The target is a winged helix-turn-helix domain-containing protein from Bacilli: MTNSLIARVKSHLARYERLTASHQPTETIEIDGINVDKRARKVFVLEEEQFFTTKEFDLLVYLMEHPNQVLSKEQLFQQVWGMEIYGGDVATVVVHIKKIREKMKQTGSSPLYIETIWGSGYRFNQQK

The starting design is a 93-residue minibinder: SKILREMIKFMKEVLEIIKGGDKPAAKKALEDFKKELEESGDESEDTLIVKDFLSDLLAVVNNDSISDDMIIDIIEDFIDELNRMIERQEASQ

A model of the two together, with the target as the first chain:
Amino acid sequence: MTNSLIARVKSHLARYERLTASHQPTETIEIDGINVDKRARKVFVLEEEQFFTTKEFDLLVYLMEHPNQVLSKEQLFQQVWGMEIYGGDVATVVVHIKKIREKMKQTGSSPLYIETIWGSGYRFNQQK
Amino acid sequence: SKILREMIKFMKEVLEIIKGGDKPAAKKALEDFKKELEESGDESEDTLIVKDFLSDLLAVVNNDSISDDMIIDIIEDFIDELNRMIERQEASQ
């Protein structure tokens, strides 16, 4: 009776502490050697800083904030460019993904940081 | 697969057209190949993938803000991706 109840209470408390852990708004993202400092708007690939334009940075951050999730080209355009650019919006996403991959030094070897999911969009891969 | 190899060959032809400065001819070639695939009625996975590549390239070629050098780089990347797909298919045999 008491041991089983105590174990359940401890499990709920541990879960509660994880869910309510005090923290600042997330200012950094790290996935598999890609480090992003959102406040400074800096990107580090394997500890080496790489220059990202404003839109390249915003696109990378949006992808990294949804790891392992397929995001359509249209969704990426609307999220990053909003209503700023009319016409050729898919092309804008394609170009920016290419530039980001180059700066991440993505060679086509496994793992691929940003994967094209043909017919659907792009996914930032995170190893589990 | 045969269609992925046909796409690579086609991409190399488009690449040479763009390097020659004739973007309208490249656009027409892309449109014609996409139309042929649509009229074939083939719904195989590889054909759908190739149609998606063609749609992306048409969007890129039709965007006046994208330089020919960038289009060339994108085509070269697409060729590399198609080659990797073929390698994965052959390795699974």

The site combines a hydrophobic helical patch (A91, V94, V95), the nearby lysines K73, K98 and K99, and a loop bearing W118. The binder meets it with helices 3 and 4 and the loop between them. All structures and binding outcomes here are computed, not measured. Each step alters the best design so far and is compared with it.

## Step 1: D56P and D73E

Binder D56 forms a salt bridge with target K73 and touches V94, while binder D73 lies against K98, near the like-charged E102. With both substitutions, the complex is predicted to be far less stable. No reliable binding arrangement emerges. Proline removes the charge and may distort helix 3, though D73E could contribute.

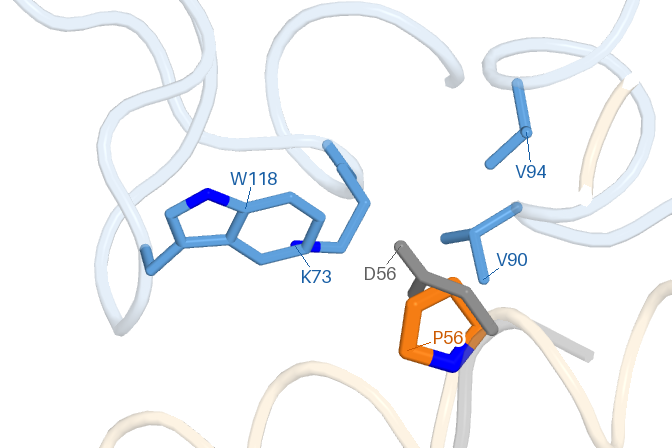
Binder D56P near target K73, V94 and W118, with the old side chain gray, the new one orange and target residues blue. Here and below, any dashes link polar atoms that lie close in one sampled model; a bond that most other predictions lack is treated as absent in the text.

## Step 2: D77L and F78I

In helix 4, binder D77 pairs with target K98, and F78 rests against W118. On this prediction, the substitutions would make binding much weaker. The binder cannot be placed with confidence. Losing the aromatic ring beside W118 is a plausible cause, but the two effects are inseparable.

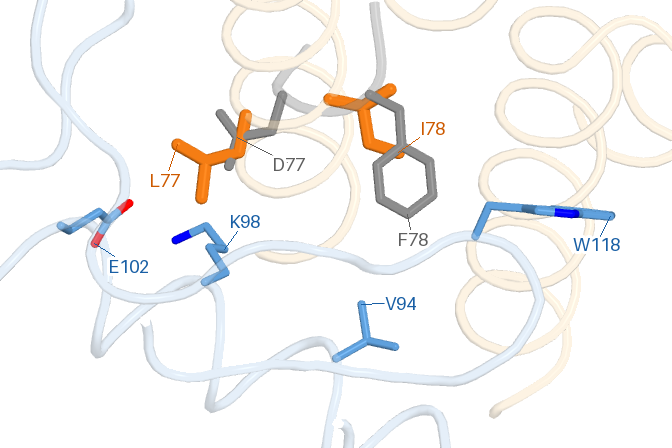
D77L and F78I near target K98 and W118.

## Step 3: I66N and M85I

The binder's loop residue I66 covers target A91 and V95, and M85 touches W118. The variant is predicted to be less able to bind. I85 still reaches W118 and binder E81 gains a salt bridge to R101, but N66 only grazes its neighbours. A polar amide probably suits this hydrophobic patch poorly.

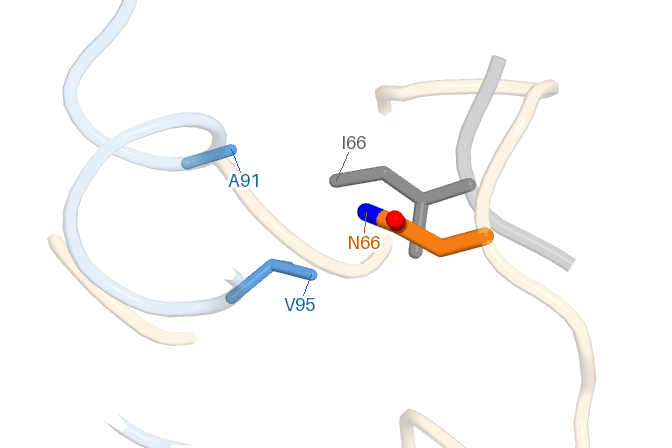
I66N near target A91 and V95.

## Step 4: D56E and R84H

Binder D56 touches target K73 and V94, and R84 meets the loop at G108. According to the prediction, this variant binds worse than the best design so far. E56 keeps the salt bridge but leaves V94, H84 finds no lasting partner, and binder I74 loses K98. Preserving the charge pair appears insufficient.

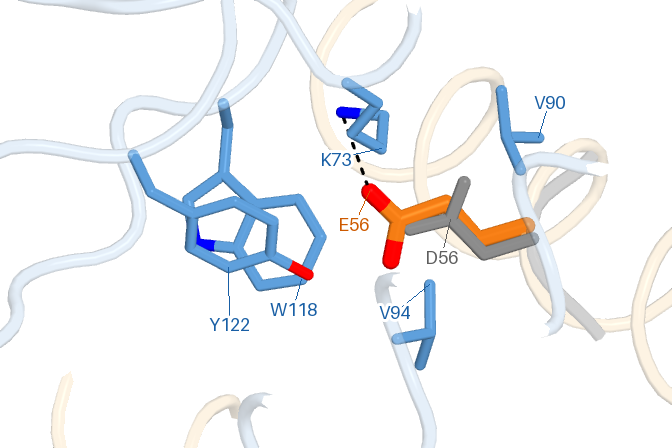
D56E near target K73, V90 and V94.

## Step 5: D52T and A59W

Binder D52 pairs with target K73, touches W118 and hydrogen-bonds to the G119 backbone, while A59 sits against A91. Assuming the binder acquires both substitutions, the modelled complex is far less stable. Its geometry is uncertain. Threonine cannot replace the salt bridge, and tryptophan may crowd a space that fits a methyl group.

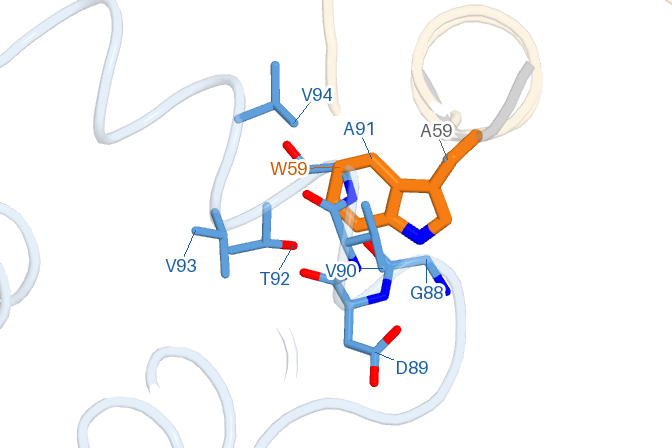
A59W, laid onto the earlier design's pose, near target V90, A91 and T92.

## Step 6: M70I and I74V

Binder M70 spans target V95, K98 and K99, and I74 contacts V94 and K98. These substitutions are expected to weaken binding. I70 retains only V95, and V74 scarcely reaches its partners. Binder F78 gains V94 and E81 pairs with R101, but the lost reach probably matters more.

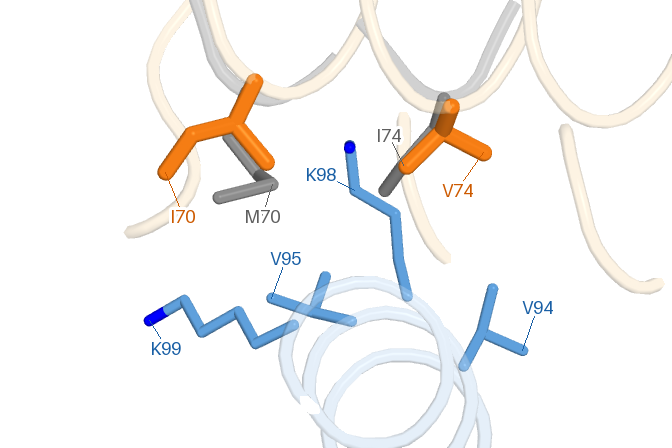
M70I and I74V near target V94, V95, K98 and K99.

## Step 7: D52M and I74W

Binder D52 links target K73 and G119, while I74 fits against V94 and K98. The variant is predicted to be much less able to bind. The model offers no trustworthy complex. Methionine forfeits the carboxylate's interactions, and tryptophan may be too bulky for the space between the helices.

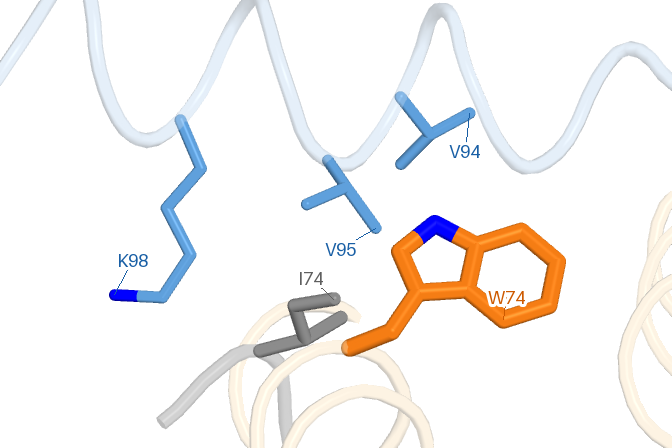
I74W near target V94, V95 and K98.

## Step 8: A59Q and D77F

Binder A59 touches target A91, and D77 pairs with K98. The prediction has this variant binding worse than the best design so far. F77 lies against V94 and K98, while Q59 just brushes V90. The binder shifts, breaking its D52 salt bridge and the contacts of V60 with V94 and I66 with V95. Either larger side chain could be displacing it.

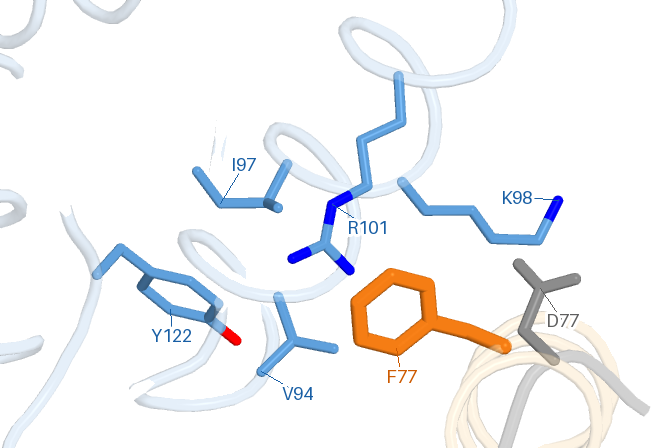
D77F near target V94, K98 and R101.

## Step 9: M7F and E81D

Binder M7, in helix 1, has no regular contact with the target, whereas E81 touches W118. With these substitutions, the computed complex is less stable. F7 stays out of the interface, and D81 keeps W118 while hydrogen-bonding to T116. Binder F78 gains V94 and R88 pairs with E115, although I66 loses A91. These contacts do not readily explain the decline.

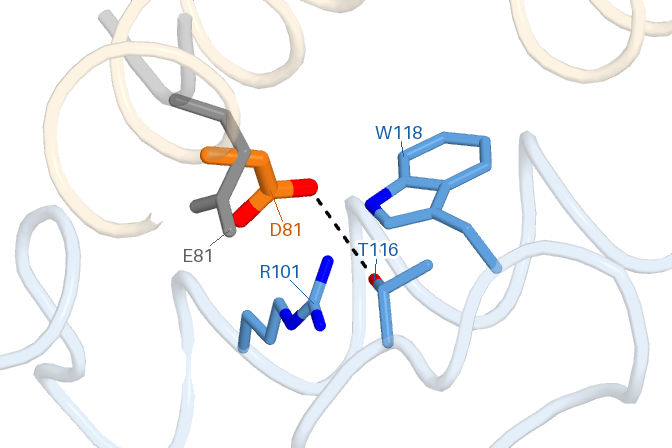
E81D near target R101, T116 and W118.

## Step 10: N63S and D73P

The binder's loop residue N63 skims target A91 and T92, and D73 touches K98. On this prediction, binding would be weaker. S63 still skims A91 and P73 keeps K98, but binder M70 loses K98 and I74 loses V94. Proline may disturb helix 4, outweighing new contacts from F78 to V94 and E81 to R101.

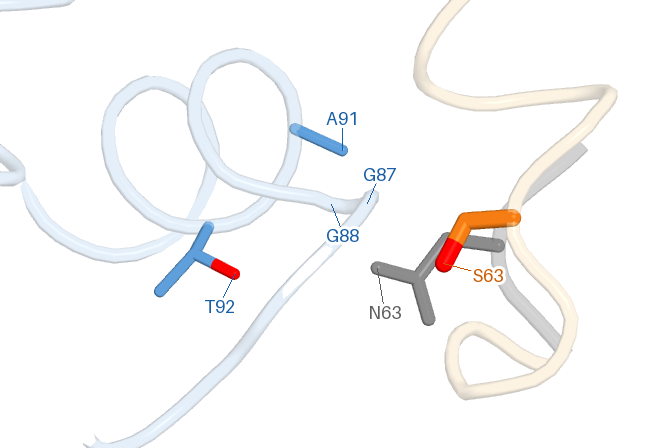
N63S near target A91 and T92.

## Step 11: I49M and I74E

Binder I49 leans against target W118, and I74 against V94 and K98. The variant is predicted to be far less able to bind. No dependable arrangement is found. Although K98 is close, burying a carboxylate beside V94 is probably costly. The share due to I49M is unknown.

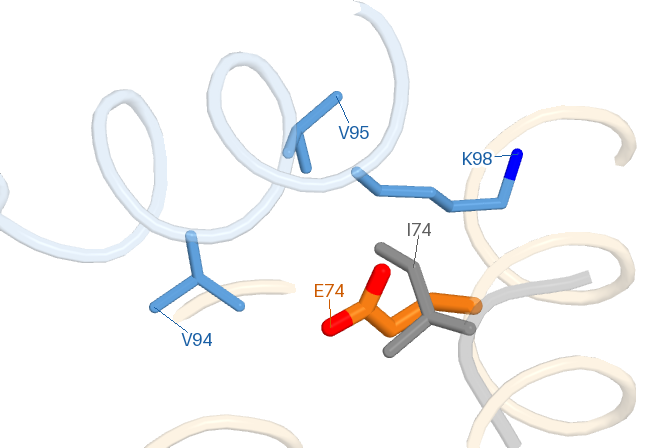
I74E near target V94, V95 and K98.

## Step 12: D77G and F78A

Binder D77 and F78 engage target K98 and W118, respectively. According to the prediction, the variant binds worse than the best design so far. Neither new residue maintains contact. The small replacements probably leave a gap, and glycine may also loosen the helix.

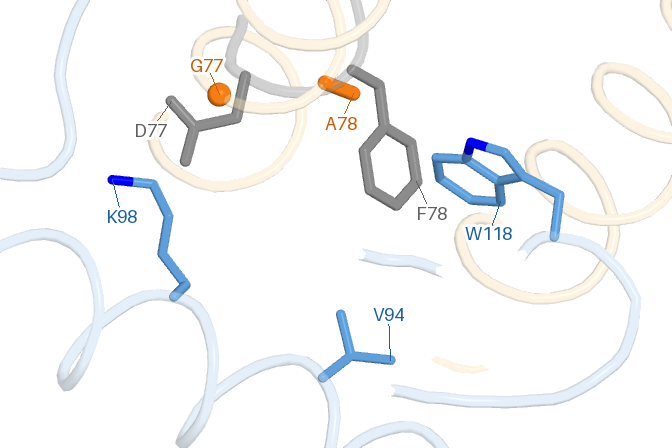
D77G and F78A near target V94, K98 and W118.

## Step 13: D56E and R84K

Binder D56 contacts target K73 and V94, and R84 contacts G108. Given these substitutions, the complex is expected to be less stable. K84 keeps G108, but E56 again holds K73 without V94. Binder V60 and I74 also lose V94, and M70 loses K99. Both D56E variants fall short, suggesting that the shorter aspartate allows a closer fit, though each also replaces R84.

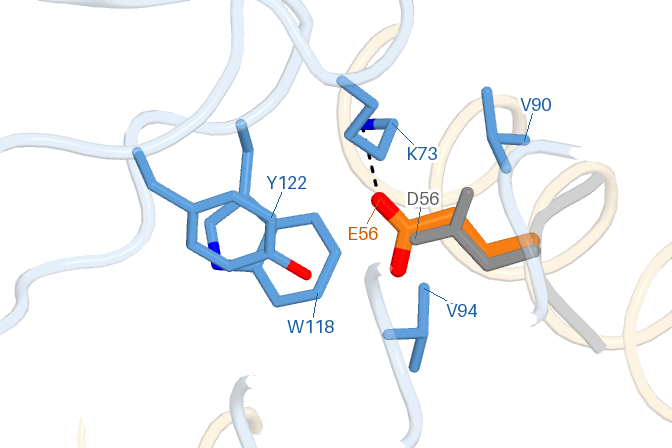
D56E near target K73, V94 and W118.

## Step 14: D52S and I66Q

Binder D52 meets target K73, W118 and G119, while I66 covers A91 and V95. This pair would weaken predicted binding. S52 hardly reaches its partners, Q66 keeps only V95, and binder M85 loses W118, although N63 settles against A91. The missing carboxylate is a likely cause. No substitution has yet been carried forward.

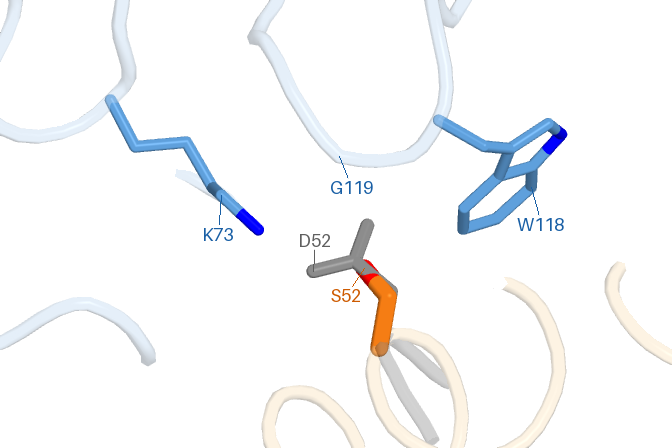
D52S near target K73, W118 and G119.

## Step 15: D77M and M85Y

Binder D77 pairs with target K98, and M85 touches W118. The variant is predicted to be far better able to bind, and both substitutions are carried forward.

M77 trades the salt bridge for packing against K98, and Y85 meets W118. Binder F78 gains V94, and E81 both pairs with R101 and hydrogen-bonds to T116. Binder D73 is no longer close to the like-charged E102, while D52 loses W118 and M70 loses K98. Flexible methionine may fit along the lysine's hydrocarbon stem and help seat helix 4, but tyrosine could equally contribute. The R101 salt bridge also appears in poorer variants, so it is unlikely to explain the gain alone.

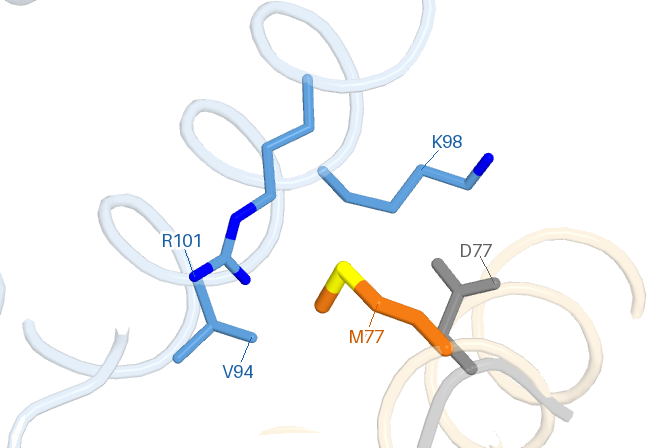
D77M near target V94, K98 and R101.

## Step 16: M7L and F53L

Binder M7 lies outside the interface, and F53 touches target W118. According to the prediction, this variant binds better than the best design so far, and both substitutions are kept. L53 retains W118, and binder F78 now contacts it too. The smaller leucine may let the tryptophan nestle between the helices, although an indirect effect of L7 is possible.

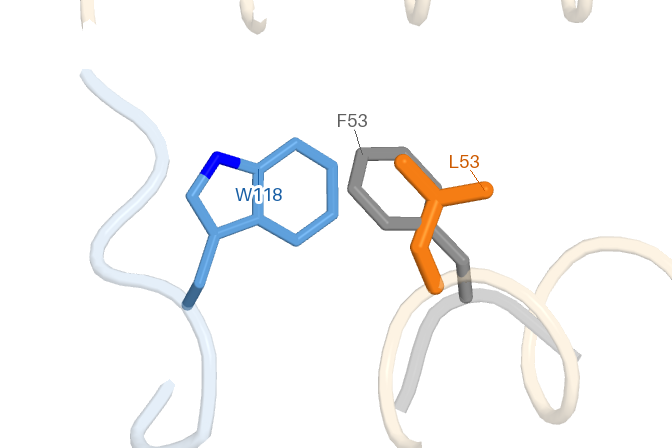
F53L beside target W118.

## What the target favors

The best design overall carries M7L, F53L, D77M and M85Y, and its confidently modelled complex implies much stronger predicted binding than at the start: SKILRELIKFMKEVLEIIKGGDKPAAKKALEDFKKELEESGDESEDTLIVKDLLSDLLAVVNNDSISDDMIIDIIEMFIDELNRYIERQEASQ

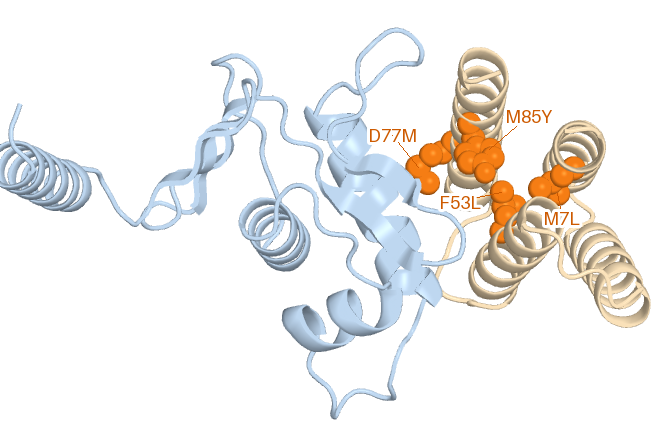
The final complex, with the target pale blue, the binder pale orange and side chains that differ from the start shown as orange spheres.

The predictions favor hydrophobic side chains around target W118, supplied by binder I49, L53, F78 and L82. Y85 is not among the final contacts, so its role remains uncertain. Along the target's helix, they favor medium-sized nonpolar residues: binder V60, I66, M70 and I74 cover A91, V94 and V95, while M77 lies against K98 and R101.

Charged residues border this core. Binder D52 and D56 hold target K73, with D52 also bonding to the G119 backbone. Binder E81 engages R101 and T116, R84 hydrogen-bonds to the backbone of T107 and G108, and R88 pairs with E115. A salt bridge to K98 appears dispensable.

Because substitutions come in pairs, individual preferences remain inferences. On that basis, the predictions disfavor replacing either aspartate at K73, proline in the contact helices, bulk at binder position 59, polar residues at 66, shorter side chains at 70 or 78, and smaller, bulkier or charged replacements for I74.